Single swaps in a minibinder against a SnoaL-like domain-containing protein

The target was a SnoaL-like domain-containing protein from Actinomycetota, possibly one domain of a longer chain. Its site was a surface of helices and loops on which hydrophobic side chains lay beside acidic ones.

Target sequence: MTVTTESRESRNIEATKAIYAAVPAGDLDTALHHLDPDVRITYYGTEKIPYAGDYRGIDEAMTFFAKVGQAIEIVEMEPWKFIAQGDDLATWGRQRFRRLATGHEWESEFAHIITLRDGRWLHFRDFMNSALTLQAFS

Starting binder sequence: SEYERLKDLYRRFVKINRKLLSEAIQELIDAGGTHPEKLMKVINIIRYTRRISKRFRKKIREAA

Predicted starting complex, target first:
């Protein structure tokens, strides 16, 4: 067995990959493990998107994940690139979603801007094609 | 401990999702009780809560 020393940037990318795997799988405690107690989650959109908003702390993060998991299935989560410097992380890629109430599927590119602290998400901003998302909830 | 952490998270999860369910039921009632998308929202909250609760209970048993 080989033990390697990882950079802060590498550990931050791996923590983010862990959350990306945990959320679609419904592995909520693993996702929460990677959040700072003072985490902030920001999802941009109007009230037509039931999980859009600004969520602070672990309980509100649970609320965000619940609203997501109750409204949609994340059919694919495909990050293409990760660029990390210190505790700042930018990642972008593609997701495919299905709206649970209607069965409608859509695909959208995303950009996530993430600040971490001690290897945990401190602030997560989800930039997504809001026009496509709003169409799915119209 | 891992056991105590998981039990605390599960308790908080249940409380949060009961509140979301109660709100969704009230929205359905306010819409006259026959709104298909509001009914599906209620059903999906129940499904989500049951699925995640099973996962929490399994992890709590494993940590005991």
């Amino acid at each position: 067995m080989t033990v390697t020393t990882e950079s802060r940037e590498s550990r931050n990318i791996e923590a983010t990959k862990a959350i990306y795997a945990a959320v679609p799988a419904g592995d909520l405690d693993t996702a929460l493990h990677h959040l700072d107690p003072d985490v902030r989650i920001t999802y941009y959109g109007t009230e037509k998107i039931p999980y859009a908003g600004d969520y602070r702390g672990i309980d509100e993060a649970m609320t965000f994940f619940a609203k997501v998991g109750q409204a949609i299935e994340i059919v694919e989560m495909e990050p293409w690139k990760f660029i990390a410097q210190g505790d700042d992380l930018a990642t972008w890629g593609r997701q495919r979603f299905r709206r649970l109430a209607t069965g409608h599927e859509w695909e959208s590119e995303f950009a996530h801007i993430i600040t971490l602290r001690d290897g945990r998400w401190l602030h997560f901003r989800d930039f997504m094609n809001s026009a496509l998302t709003l169409q799915a909830f119209s | 401990s891992e056991y105590e952490r998981l039990k605390d998270l599960y308790r908080r999860f249940v409380k949060i999702n009961r509140k979301l369910l109660s709100e969704a039921i009230q929205e359905l009632i306010d819409a006259g009780g026959t709104h298909p998308e509001k009914l599906m929202k209620v059903i999906n909250i129940i499904r989500y809560t049951r699925r995640i609760s099973k996962r929490f209970r399994k992890k709590i048993r494993e940590a005991a």

The site included the target's Gly26 to Leu32, a helical stretch from Asp59 to Gln70, and a loop carrying Leu100 and Ala101. The 64-residue binder met it with two helices. All structures and changes in binding described here were computed, and none was measured. Each design made one swap in the template, meaning the best binder up to that point. Residues belong to the binder unless assigned to the target.

1. The swap of Asn44 to Lys was predicted to make the binder bind more weakly. Asn44, in the second helix, had rested against target Leu100, whereas the variant could not be placed reliably on the target. A long, charged side chain may have been a poor partner for that nonpolar loop residue.

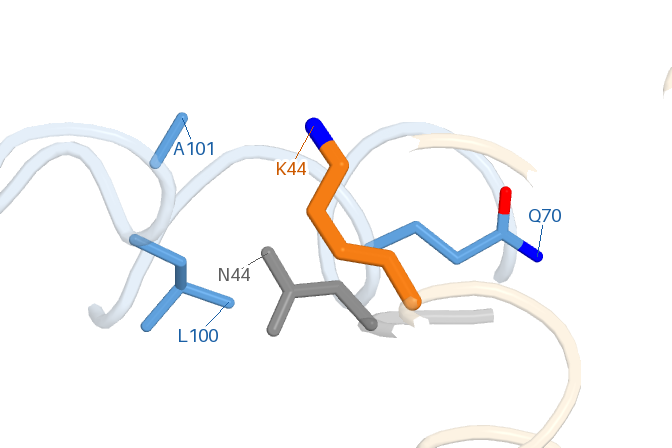
Asn44 to Lys, with the old side chain in gray, the new one in orange, and target Gln70, Leu100 and Ala101 in blue. In every panel, a dashed line is a polar contact in that particular model; a bond that most other predictions lack is treated as absent in the text.

2. With Arg12 to Met, in the first helix, the design was predicted to bind more weakly. Arginine had formed a salt bridge with target Asp59 while lying against target Met62. Methionine offered nonpolar length but no charge, so loss of the bridge was a plausible cause, although the variant's binding mode remained uncertain.

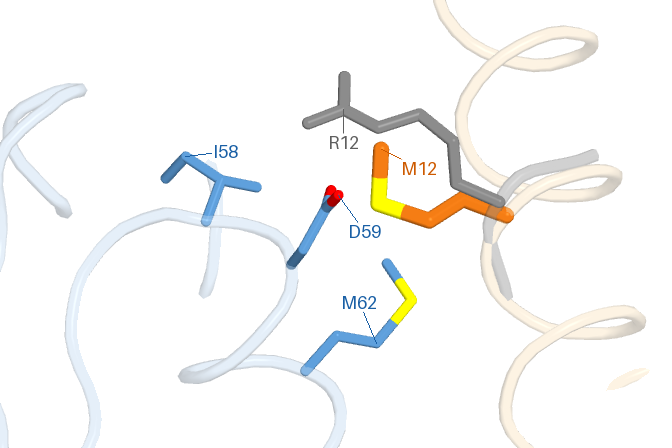
Arg12 to Met, with target Ile58, Asp59 and Met62.

3. Phe56 to Asp gave a design predicted to bind more weakly. The ring, on the second helix, had covered target Leu28 and Asp29, and no dependable complex emerged without it. Aspartate probably both uncovered the leucine and repelled the target's carboxylate.

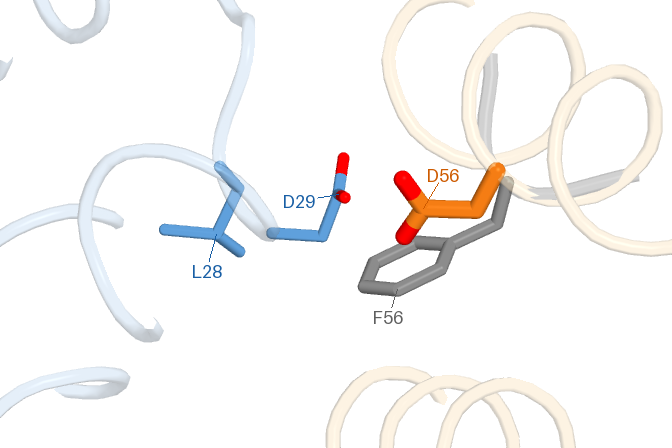
Phe56 to Asp, laid onto the template's pose, with target Leu28 and Asp29.

4. The design carrying Ile46 to Lys was predicted to bind more weakly. Ile46, in the second helix, had no consistent contact with the target, and the variant's placement was unresolved, so the contacts offered no explanation.

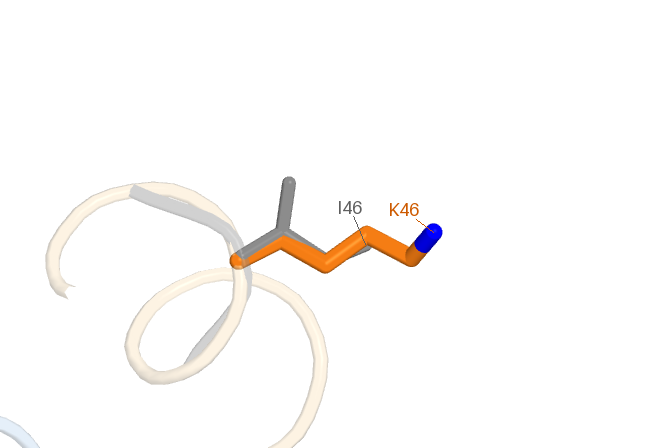
Ile46 to Lys, superimposed on the template's pose, with no target residue near enough to draw.

5. After the swap of Ile29 to Lys, the binder was predicted to bind far more tightly, and it became the template. Neither residue at this first-helix position touched the target consistently. Lysine may have favored the binder's own fold or complemented the acidic target from a distance, but no direct contact accounted for the gain.

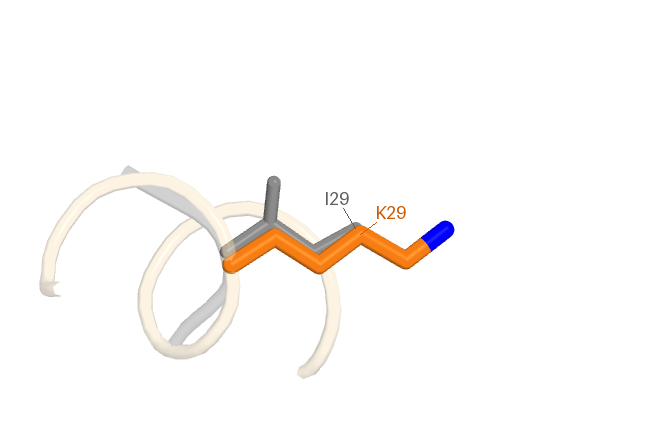
Ile29 to Lys, with no target residue within drawing range.

6. Ile16 to Val left predicted binding about the same. Isoleucine, in the first helix, had lain against target Asp59, Met62 and Thr63, and the shorter valine no longer reached the aspartate. New contacts from Phe13 to target Met62 and from Leu20 to target Thr63 may have compensated. The template kept Ile16.

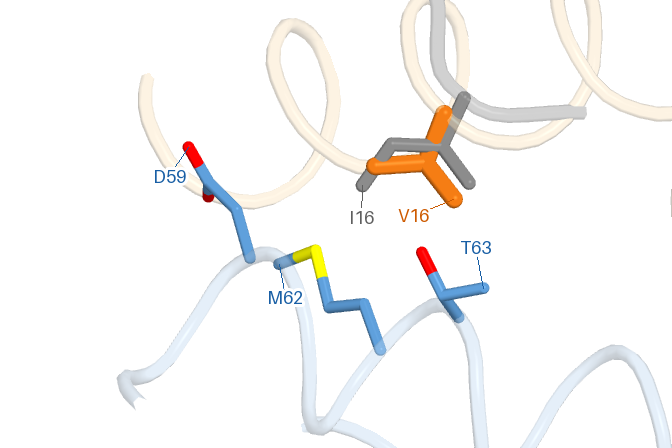
Ile16 to Val, with target Asp59, Met62 and Thr63.

7. Changing Met40 to Val produced a binder predicted to bind more weakly. Both side chains met target Ala101 from the second helix, so no lost contact explained the result. Short, β-branched valine may have fitted the loop less closely or suited the helix less well.

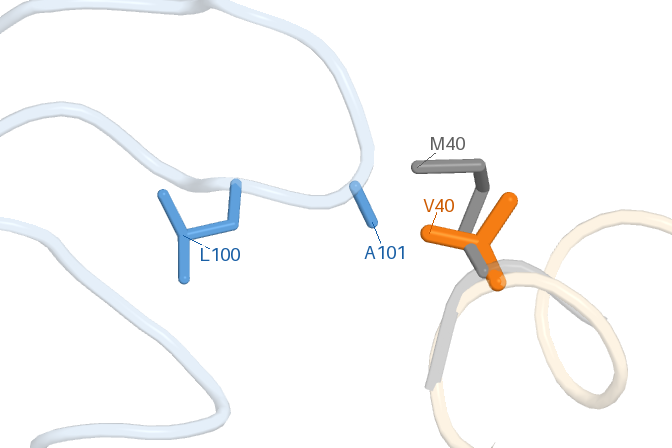
Met40 to Val, with target Leu100 and Ala101.

8. With Tyr48 to Phe, the design was predicted to bind about as tightly as the template, which kept its tyrosine. The ring, on the second helix, still lay over target Ala66 and Gly69. Its contact with target Gln70 disappeared, while Leu20 reached target Lys67. The hydroxyl therefore appeared to contribute little.

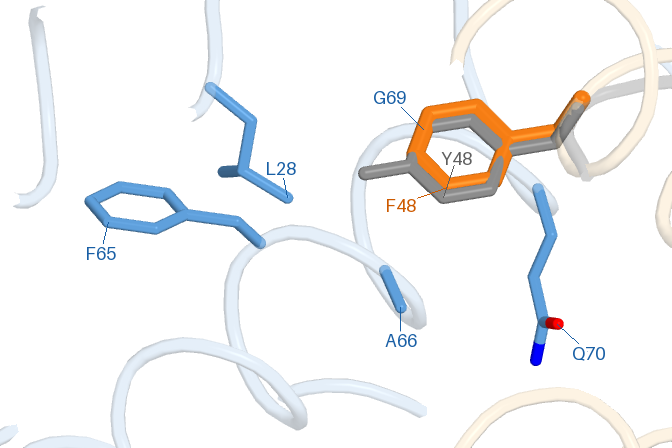
Tyr48 to Phe, with target Leu28, Phe65, Ala66, Gly69 and Gln70.

9. The Glu37 to Asp design was predicted to bind more weakly. Glutamate had formed a salt bridge from the second helix to target Arg99, but aspartate made no lasting contact. As the charge was unchanged, the likely cause was reach, aspartate being one methylene shorter.

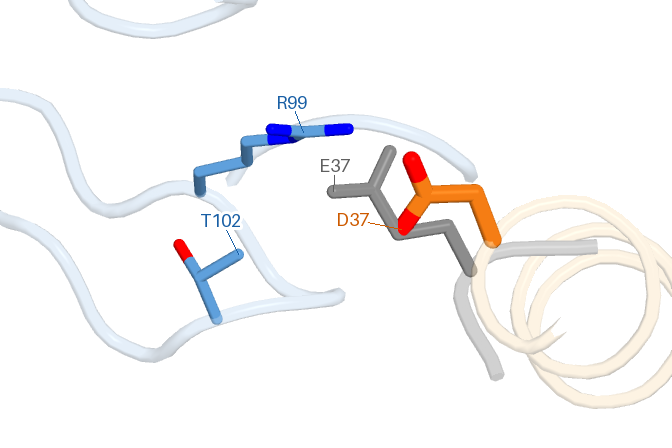
Glu37 to Asp, with target Arg99 and Thr102.

10. Met40 to Arg yielded a binder predicted to bind more tightly, and Arg40 joined Lys29 in the template. Arginine preserved methionine's contact with target Ala101 and added a hydrogen bond to that residue's backbone. A long aliphatic stem ending in hydrogen-bond donors seemed well suited to a loop, where backbone carbonyls are often available.

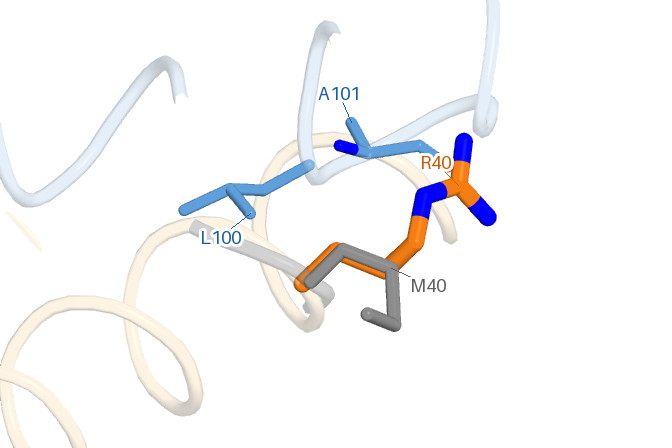
Met40 to Arg, with target Leu100 and Ala101.

11. Swapping Ile16 to Tyr gave a design predicted to bind far more weakly. Tyrosine touched target Asp59 and hydrogen-bonded to it, but gave up isoleucine's contacts with target Met62 and Thr63. Although Phe13 now met target Met62, Arg40 lost its hydrogen bond to target Ala101. Since valine had been tolerated, the ring was probably too bulky and may have shifted the binder on the site.

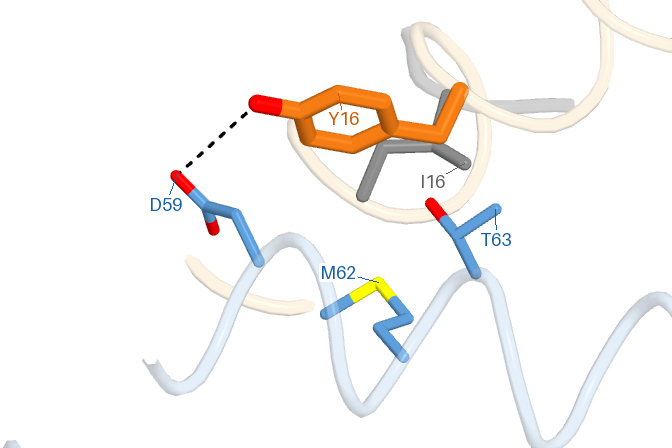
Ile16 to Tyr, with target Asp59, Met62 and Thr63.

12. The binder bearing Tyr48 to Gln was predicted to bind more weakly. Tyrosine had spanned target Ala66, Gly69 and Gln70, whereas glutamine reached only the glycine. A new hydrogen bond from Arg51 to the backbone of target Ala25 evidently did not make up the difference. Together with the phenylalanine result, this suggested that the shallow surface left by alanine and glycine favored a broad, flat ring.

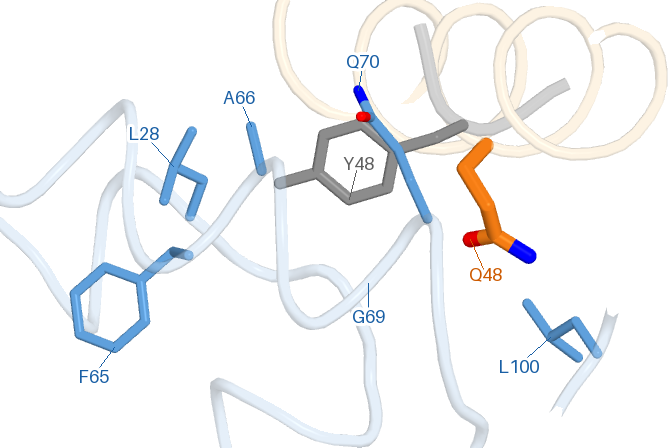
Tyr48 to Gln, with target Leu28, Phe65, Ala66, Gly69, Gln70 and Leu100.

13. Following the swap of Ile45 to His, the design was predicted to bind more weakly. Either residue, on the second helix, lay against target Gln70. Elsewhere Leu9, Leu20 and Lys41 gained contacts with target Leu32, Thr63 and Gln70, respectively, while the hydrogen bond from Arg40 to target Ala101 was lost. The more polar ring may have reseated the binder at the expense of its hold on the loop.

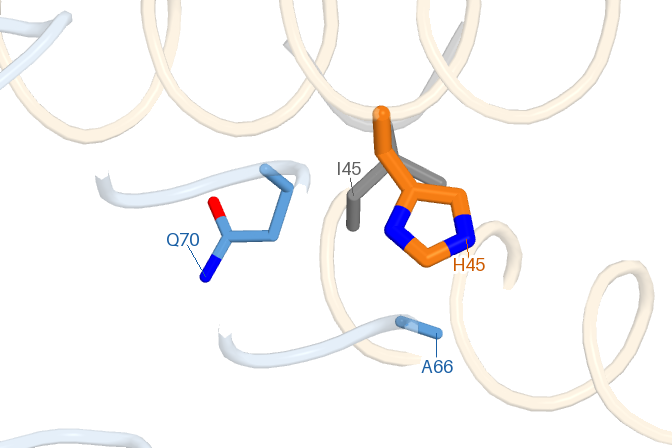
Ile45 to His, with target Ala66 and Gln70.

14. Asn44 to Leu was predicted to make the binder bind more tightly, and it was carried forward. In the template, asparagine had touched target Gln70 and Leu100, whereas leucine settled against target Leu100 and Ala101. Hydrophobic packing on these nonpolar loop residues was the likely benefit, consistent with the earlier result for lysine here.

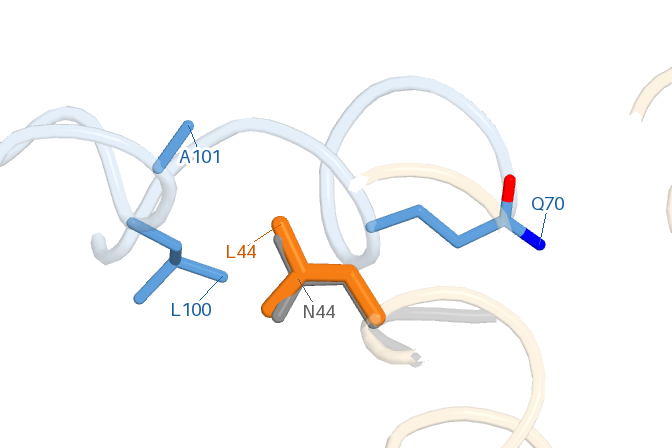
Asn44 to Leu, with target Gln70, Leu100 and Ala101.

15. With Lys29 to Ile, which restored the starting residue, the binder was predicted to bind far more weakly. Again neither side chain engaged the target steadily, and a new hydrogen bond from Arg55 to the backbone of target Ala25 did not explain the loss. The preference for lysine thus persisted alongside Arg40 and Leu44, presumably through an indirect effect.

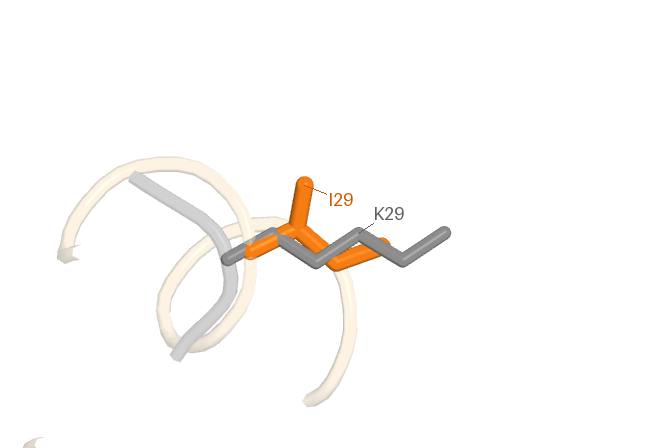
Lys29 to Ile, with no target residue close enough to show.

16. Arg12 to Trp resulted in a design predicted to bind more weakly. Tryptophan kept the contact with target Met62 and added target Ile58, but the salt bridge to target Asp59 was gone. Leu9 also exchanged target Met62 for target Asp29. As with methionine here, nonpolar surface seemed unable to replace the charge pair.

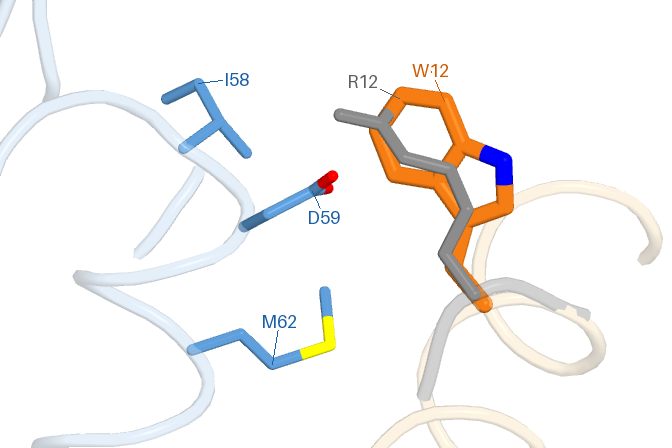
Arg12 to Trp, with target Ile58, Asp59 and Met62.

The best binder was design 14, which combined Ile29 to Lys, Met40 to Arg and Asn44 to Leu. It was predicted to bind far more tightly than the starting binder, and its interface was modelled with confidence.

Final binder sequence: SEYERLKDLYRRFVKINRKLLSEAIQELKDAGGTHPEKLRKVILIIRYTRRISKRFRKKIREAA

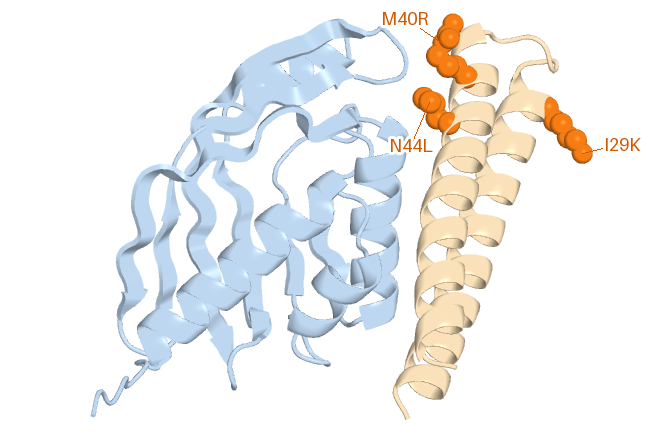
The whole final complex, with the target in pale blue, the binder in pale orange, and the side chains that differ from the start as orange spheres.

Along the target's helical stretch, the predictions favored a compact aliphatic residue at binder position 16 against target Met62 and Thr63, an aromatic ring at 48 over target Ala66 and Gly69, and isoleucine over histidine at 45. Phenylalanine at 56 covered target Leu28. At the target's Leu100 and Ala101 loop, they favored hydrophobic leucine at 44 and, at 40, an arginine able to hydrogen-bond to the backbone.

Among charged residues, the predictions favored arginine at 12 opposite target Asp59 and, strongly, lysine at 29 despite its lack of steady contact. Lys59 paired with target Asp27 and Asp29 but was never varied. Glutamate was preferred to aspartate at 37, although its salt bridge was absent from the final interface. The choices to avoid, as predicted, were a bulky ring at 16, a nonpolar residue at 12, an acid at 56, glutamine at 48, valine at 40, isoleucine at 29, and lysine at 44 or 46.